# Side-Chain Substitutions in a Minibinder for a Fis Family Regulator

The target is a Fis family transcriptional regulator from Burkholderiaceae, possibly a single domain of it.

Target sequence: MLLPLPAAAVRNRSLKFHACLETVRRGFGQPQHLVELASLMYITWFLQRAGYGDLPLAQFHEAEQYMELANRRGAEKGTWLLDNEGYPSFECLLTLHDQQLSAAPAHAIVSAEDELMRFIDGDSPSPLPAMPA

Starting binder sequence: SSFPEVFKSLYKKLRILFNAKDLEEAVKEGTDIMAANPGDWSTFQQLFESIAKMESAEESVRNLARILLVELKKLEEQQ

This is the structural model for those sequences.
């Protein structure tokens, strides 16, 4: 039987990511917050690829670009912020991920996390497929 | 460079700092990762400087970040 995550686990995970984005927005971001948000972005994509959600691929690439810019800013200036348009982009991803946590069975969420770990520890070029022409 | 590779590198840096149980092993692993990724040295510096000042982190984690900053400086001086 394909059981969902316990409600408390869903709430804690959702709260973690929403608080992370708010921390960054308020100017208290640190590199670990950007890593958390980027992890969210890739896990959300893996879950969508598994059938949970229908956000356009272009929005994932857009979010990835905002992460790249935020990382450059942080590395150069010590300020770990998204561009202004990055916040609604990640709010959209957070909303989708909350829906995924509610709709997906626990094994699908674990599989998406394993997929992220395989990317991190392996030689795969990117979690996101290239944009079509 | 592409963000997926930047993210992979950042994740590994954080994993070293927050999951290490043996300081000597963590220093060696972190130093090896930094040496293999010279294009990322400014990112390593900012990350570890931030963590070294992070009041919410355990002292062992802050200490590791400070040690890795010293190792990074040594690597930069060899260039």
């Amino acid at each position: 039987m394909l059981l969902p995550l316990p409600a408390a686990a869903v709430r804690n995970r959702s709260l973690k990511f929403h608080a992370c984005l708010e921390t960054v927005r308020r100017g208290f971001g640190q590199p670990q917050h950007l890593v958390e948000l980027a992890s969210l972005m890739y896990i959300t994509w893996f879950l969508q690829r598994a059938g949970y959600g229908d956000l356009p691929l272009a929005q994932f690439h857009e979010a990835e670009q905002y992460m790249e810019l935020a990382n450059r800013r942080g590395a150069e200036k010590g300020t770990w912020l998204l561009d202004n348009e990055g916040y609604p982009s990640f709010e959209c991803l957070l909303t989708l991920h909350d829906q995924q946590l509610s709709a997906a069975p626990a094994h699908a969420i674990v599989s998406a996390e394993d997929e992220l770990m395989r990317f991190i520890d392996g030689d795969s070029p990117s979690p996101l497929p290239a944009m079509p022409a | 460079s592409s963000f997926p590779e930047v993210f992979k590198s950042l994740y590994k840096k954080l994993r070293i700092l927050f999951n290490a149980k043996d300081l000597e092993e963590a220093v060696k692993e972190g130093t090896d990762i930094m040496a293999a990724n010279p294009g990322d040295w400014s990112t390593f510096q900012q990350l570890f400087e931030s963590i070294a000042k992070m009041e919410s982190a355990e002292e062992s984690v802050r200490n590791l970040a400070r040690i890795l900053l010293v190792e990074l400086k040594k690597l930069e001086e060899q260039q």

All structures and binding outcomes described here are computed predictions, not experimental measurements.

## 1. Mutant T43I

T43I, in the binder's third helix, is predicted to stabilize the complex greatly. The original threonine only grazes the target's Ala75, whereas isoleucine packs against both Ala75 and Trp80. Nearby, binder Ile51 gains a contact with target Gln32.

Both side chains branch at the beta carbon, but isoleucine is longer and has no hydroxyl, which probably suits a surface formed by a methyl group and an indole ring. This mutant becomes the working design.

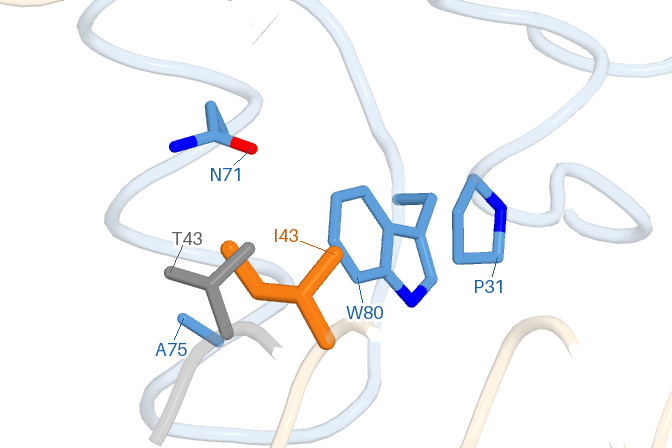
T43I beside target Pro31, Asn71, Ala75 and Trp80, with the old side chain in gray, the new one in orange and the target's residues in blue. The close-ups each come from a single predicted structure, whose polar contacts are dashed; the text follows the consensus of the predictions, so the two can differ.

## 2. Mutant Y11H/R15K

With Y11H/R15K, both in the binder's first helix, predicted affinity is far lower. In the working design, Tyr11 lies against the target's Val35, Met117 and Ile120, and Arg15 forms a salt bridge with target Asp121. The mutant has no reliable bound model from which to read new contacts.

Histidine is smaller and more polar than tyrosine and may cover this nonpolar patch poorly, while lysine keeps the positive charge with a shorter reach. Their effects cannot be separated here, and neither is kept.

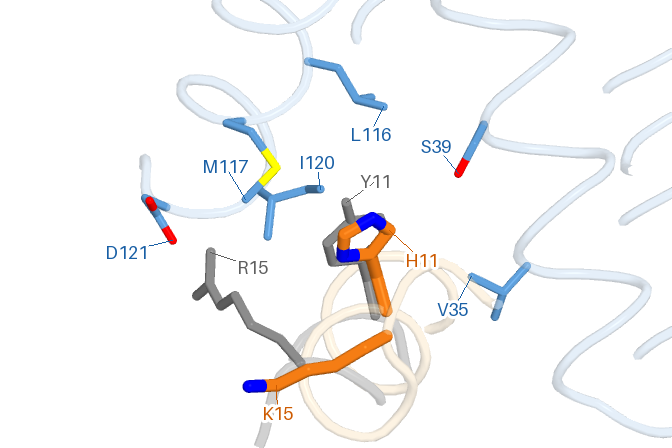
Y11H and R15K with target Val35, Met117, Ile120 and Asp121.

## 3. Mutant R15K/S42N

R15K/S42N is predicted to destabilize the complex severely. It alters the binder's salt-bridge partner for target Asp121 and also enlarges Ser42, a third-helix residue that just reaches target Ala75. No dependable docked arrangement emerges.

Asparagine is bulkier than serine and generally less favorable within a helix, so it could disturb the local structure. Although R15K is shared with the previous mutant, it has a companion each time and cannot be singled out. The working design is unchanged.

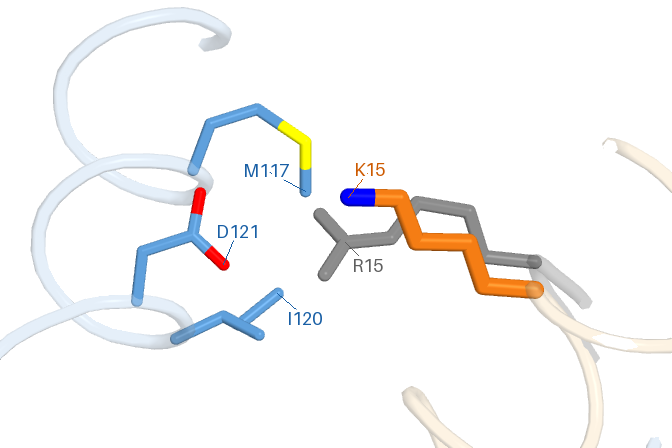
R15K with target Met117, Ile120 and Asp121.

## 4. Mutant S2D/F7N

Predicted affinity falls steeply with S2D/F7N. Binder Ser2, in the N-terminal loop, makes only glancing contact with target Glu68. Binder Phe7, in the first helix, occupies a pocket lined by the target's Val35, Ala38, Ser39, Tyr42, Leu116, Phe119 and Ile120. The mutant cannot be placed on the target with confidence.

A small polar amide would leave much of this largely hydrophobic pocket empty, making F7N the likelier cause. Aspartate near Glu68 could add charge repulsion, however, and both substitutions are discarded.

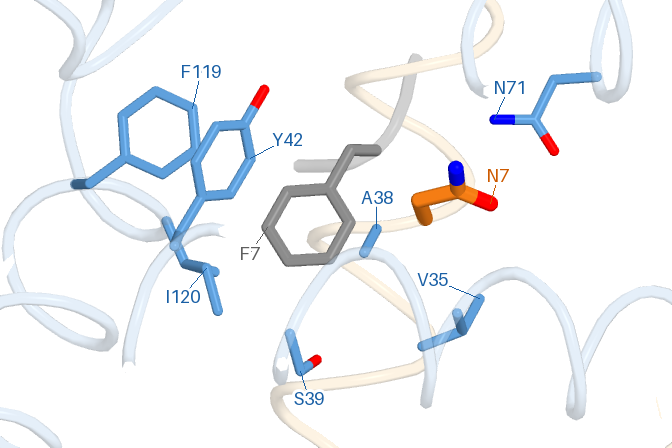
F7N among target Val35, Ala38, Ser39, Tyr42, Phe119 and Ile120.

## 5. Mutant L14M/L47S

The pair L14M/L47S is predicted to destabilize the complex by a wide margin. In the binder's first helix, Met14 keeps leucine's contacts with target Gln32 and Val35 and extends to Pro31. In the third helix, Ser47 gives up leucine's packing against target Pro31 and Gln32. Binder Ser50 also loses its contact with target Gln30 and its hydrogen bond to Gln32, and binder Ile51 comes away from Gln32.

The losses cluster around position 47, suggesting that serine is too small to support this part of the interface, though methionine may contribute. The working design retains both leucines.

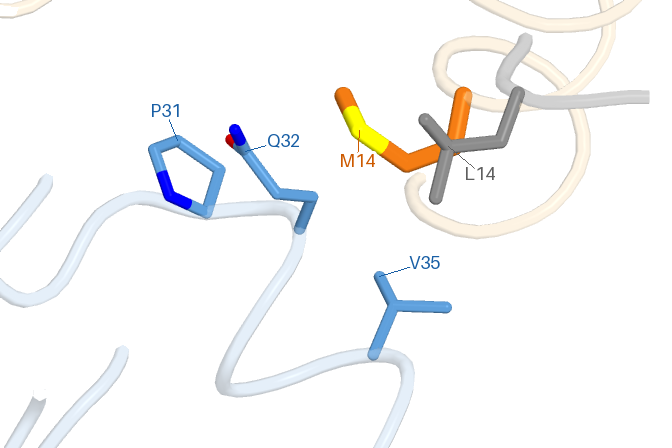
L14M beside target Pro31, Gln32 and Val35.

## 6. Mutant S2T/E25K

For S2T/E25K, predicted affinity is higher. Binder Thr2 brushes target Glu68 just as serine does, and position 25, in the binder's second helix, has no lasting target contact as either glutamate or lysine.

The contacts do not explain the gain. Reversing a charge could alter long-range electrostatics or the binder's own stability, but that is conjecture. Both substitutions enter the working design.

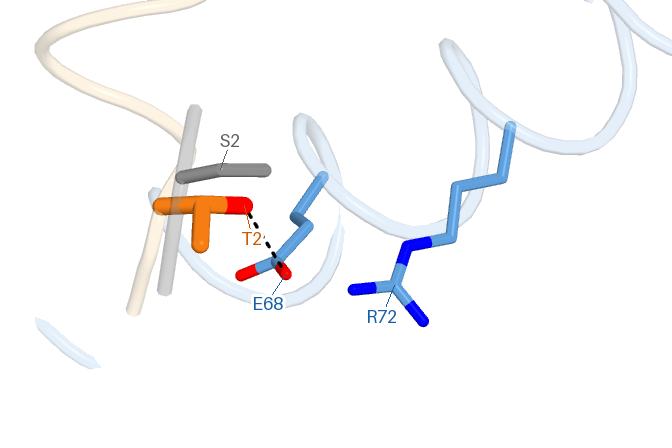
S2T near target Glu68 and Arg72.

## 7. Mutant F48L

F48L, in the binder's third helix, is predicted to stabilize the complex. Neither phenylalanine nor leucine here touches the target consistently, yet the interface shifts. Binder Ser42 and Gln46 gain hydrogen bonds to the target backbone at Ala75 and Gly74, respectively, and binder Phe3 exchanges a contact with target Tyr42 for one with Asn71. Binder Val6 loses touch with target Asn71, as does binder Ile51 with target Gln32.

The effect appears indirect: a smaller hydrophobic side chain may let the binder's helices settle differently against the target. Leu48 is carried forward.

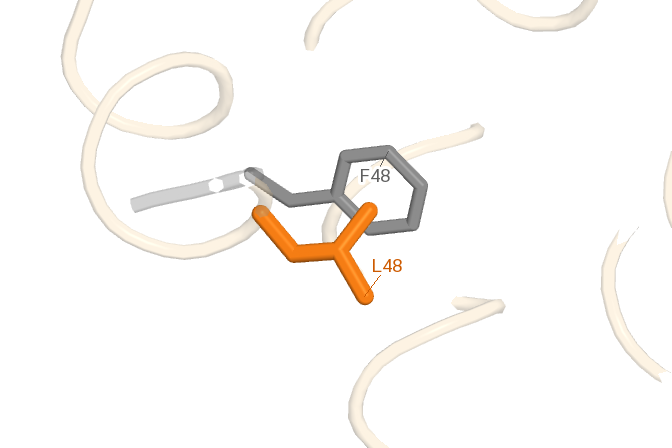
F48L, with no target residue close enough to be drawn.

## 8. Mutant K12Y

Predicted affinity is lower with K12Y. Lys12, in the binder's first helix, packs against target Ile120, whereas tyrosine makes no persistent contact.

Lysine's flexible hydrocarbon stem can lie along a nonpolar neighbor while its charged tip stays in water. A rigid ring apparently cannot follow the same path. The working design keeps Lys12.

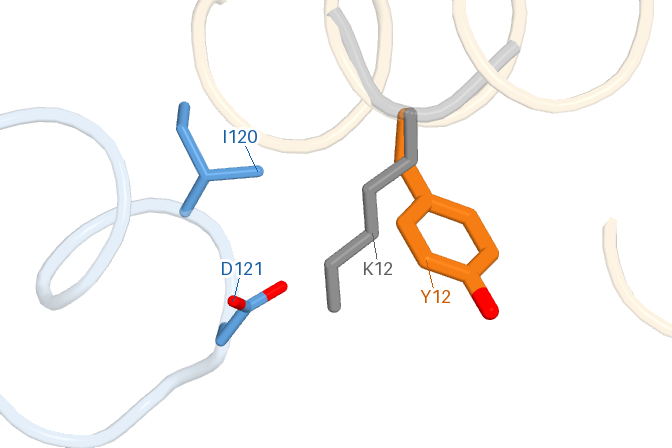
K12Y beside target Ile120 and Asp121.

## 9. Mutant I43L/L47I

I43L/L47I exchanges two isomeric side chains in the binder's third helix and is predicted to destabilize the complex strongly. Leu43 keeps target Trp80 but loses Ala75, while Ile47 keeps target Pro31 but loses Gln32. The hydrogen bonds from binder Ser42 and Gln46 to the target backbone disappear. Binder Phe3 moves from target Asn71 back to Tyr42, and binder Lys12 gains a hydrogen bond to the backbone of target Ile120.

Because size and hydrophobicity are essentially conserved, the position of the branch probably matters at one or both sites. The exchange is not retained.

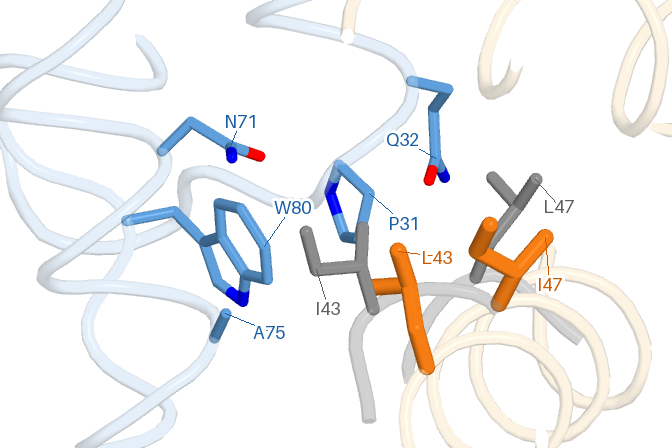
I43L and L47I with target Pro31, Gln32, Ala75 and Trp80.

## 10. Mutant Y11E/I43A

A large drop in predicted affinity accompanies Y11E/I43A. The substitutions remove the binder's aromatic ring from target Val35, Met117 and Ile120, and shorten the side chain that packs against target Ala75 and Trp80. No trustworthy bound model results.

Glutamate would be costly to strip of water against a nonpolar patch, and alanine is probably too short to replace isoleucine's packing. Either could account for the outcome, and the working design stands.

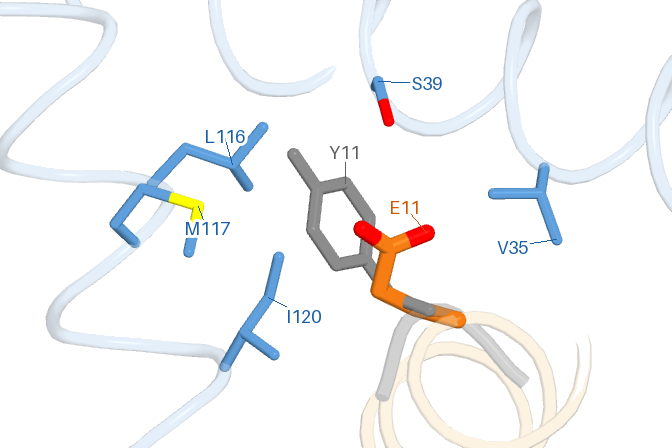
Y11E with target Val35, Leu116, Met117 and Ile120.

## 11. Mutant K8Y/Y11N

K8Y/Y11N, in the binder's first helix, is predicted to destabilize the complex greatly. In the working design, Lys8 packs against target Phe119 and Ile120 and donates hydrogen bonds to the backbone of Phe119 and Gly122. The mutant's placement is too uncertain to assign contacts.

Tyrosine cannot reproduce the way lysine's amino group engages several backbone carbonyls, and Asn11 offers little nonpolar surface. Every polar replacement of Tyr11 so far has fared badly, though always alongside another substitution. Neither change is adopted.

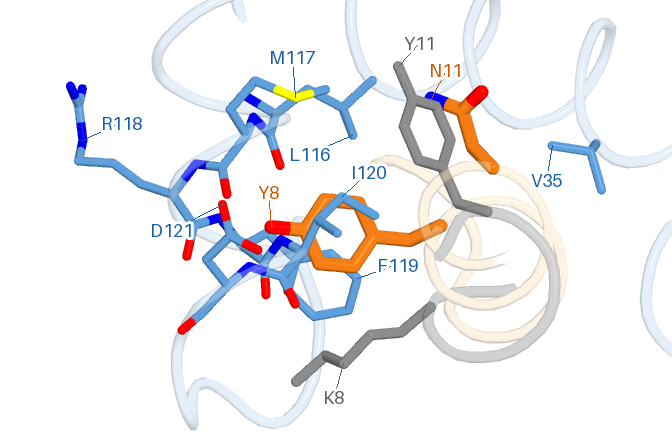
K8Y and Y11N, laid onto the earlier design's pose, with target Val35, Met117, Phe119 and Ile120.

## 12. Mutant R15K/N37H

With R15K/N37H, predicted affinity is higher. Binder Lys15 loses arginine's salt bridge to target Asp121 and only skims Met117. Position 37, in a binder loop, has no regular target contact before or after, and binder Ser1 loses a hydrogen bond to target Glu68.

These contacts offer no explanation for the improvement. The salt bridge is evidently dispensable in this setting, which points toward Y11H and S42N as the liabilities in mutants 2 and 3, although the surrounding sequence has since changed. Both substitutions join the working design.

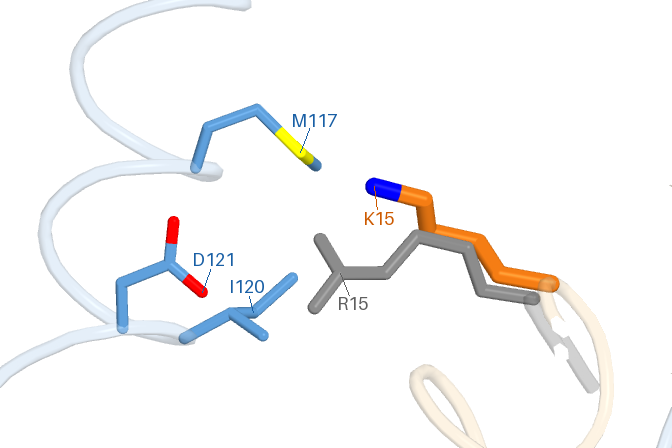
R15K near target Met117, Ile120 and Asp121.

## 13. Mutant T31V

T31V leaves predicted affinity about the same. This position in the binder's second helix does not engage the target with either side chain, and elsewhere binder Gln46 loses a contact with target Pro31.

Replacing a hydroxyl with a methyl group preserves shape and seems to matter little away from the interface. Thr31 stays in the working design.

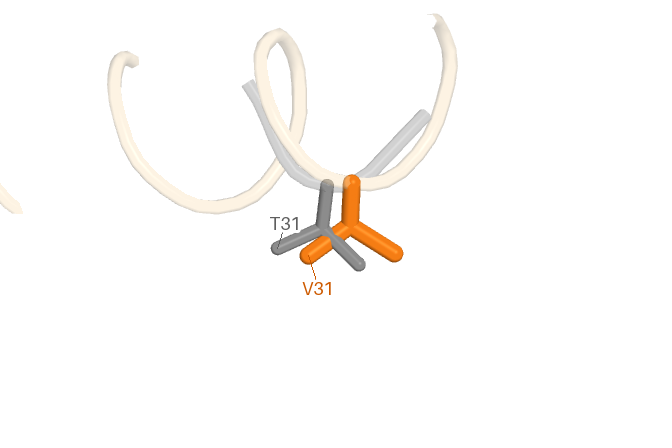
T31V, with no target residue near enough to be shown.

## 14. Mutant P4Q/K13L

Together, P4Q/K13L are predicted to stabilize the complex. At the start of the binder's first helix, Pro4 packs against target Phe119 and Ser126. Glutamine keeps Phe119, contacts Pro125 in place of Ser126, and forms a hydrogen bond with target Glu64. Binder position 13 has no stable target contact as lysine or leucine. Binder Val6 regains target Asn71, while binder Ser42 loses its hydrogen bond to the backbone of target Ala75.

Glutamine supplies a hydrogen-bond donor that proline lacks, a plausible source of the gain, but an indirect effect of Leu13 cannot be excluded. This mutant becomes the working design.

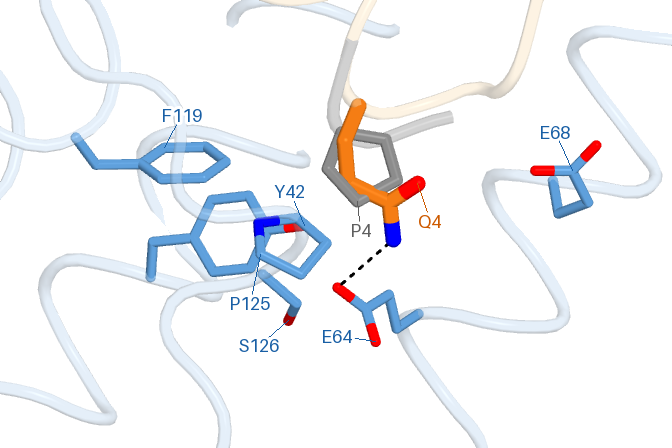
P4Q with target Glu64, Phe119, Pro125 and Ser126.

## 15. Mutant F7Y

Predicted affinity is essentially unchanged by F7Y. Binder Tyr7 keeps all of phenylalanine's pocket contacts and adds a hydrogen bond to target Ser39, while binder Phe3 picks up target Leu34.

The new bond may merely repay the cost of removing the hydroxyl from water. The working design keeps Phe7.

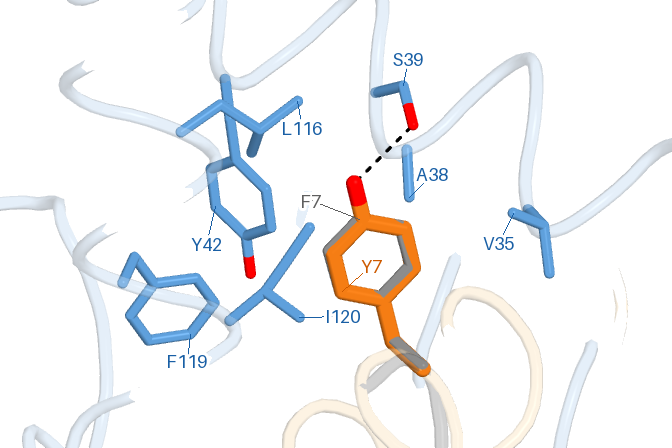
F7Y among target Val35, Ala38, Ser39, Tyr42, Leu116, Phe119 and Ile120.

## 16. Mutant Y11F

Y11F is predicted neither to stabilize nor to destabilize the complex appreciably. Binder Phe11 packs against target Val35, Met117 and Ile120, just as tyrosine does.

Taken with the histidine, glutamate and asparagine mutants, this suggests that the broad nonpolar ring matters and the hydroxyl does not. Tyr11 is retained.

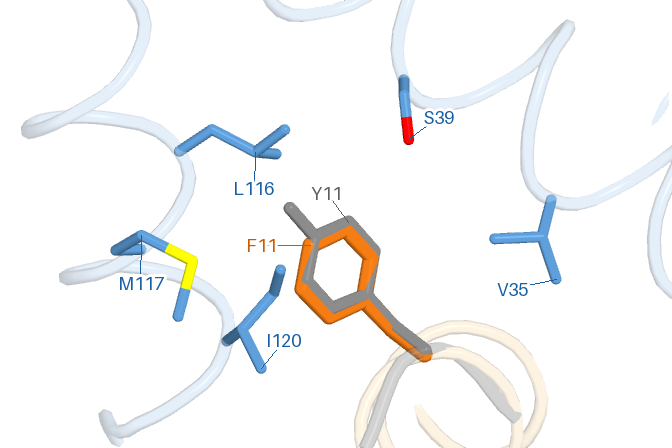
Y11F with target Val35, Met117 and Ile120.

## The Resulting Design

The best design overall is mutant 14, which carries S2T/P4Q/K13L/R15K/E25K/N37H/T43I/F48L. Its predicted affinity is far higher than that of the starting binder, and its interface is modelled with confidence.

Final binder sequence: STFQEVFKSLYKLLKILFNAKDLEKAVKEGTDIMAAHPGDWSIFQQLLESIAKMESAEESVRNLARILLVELKKLEEQQ

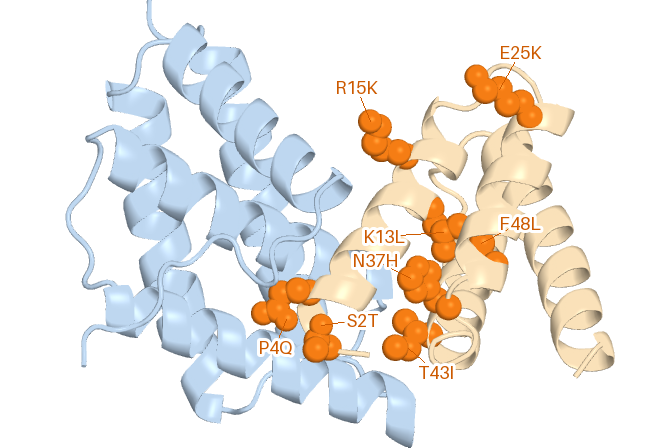
The whole final complex, with the target in pale blue, the binder in pale orange and the side chains that differ from the start as orange spheres.

## What the Target Wants from a Binder

On the binder's first helix, the predictions favor phenylalanine or tyrosine at positions 7 and 11, the first in the pocket between target Val35, Tyr42 and Phe119, the second against Val35, Met117 and Ile120. Binder Phe3, Leu10 and Leu14 extend this nonpolar face. Along its edge, the favored design has Lys8 to bond with the target backbone at Phe119, Gly122 and Ser124, Lys12 to lie against target Ile120, and Gln4 to reach target Glu64. A salt bridge to target Asp121 appears optional.

On the third helix, the predictions favor isoleucine at position 43, against target Ala75 and Trp80, and leucine at 47, against target Pro31 and Gln32. Binder Gln46 and Ser50 add hydrogen bonds beside them, and leucine is preferred to phenylalanine at the noncontacting position 48.

The predictions argue against small or polar replacements at binder positions 7, 11, 43 and 47, against exchanging the branched side chains at 43 and 47, and against tyrosine in place of Lys8 or Lys12. Except for K12Y, these cautions rest on paired substitutions, so the share of each remains an inference.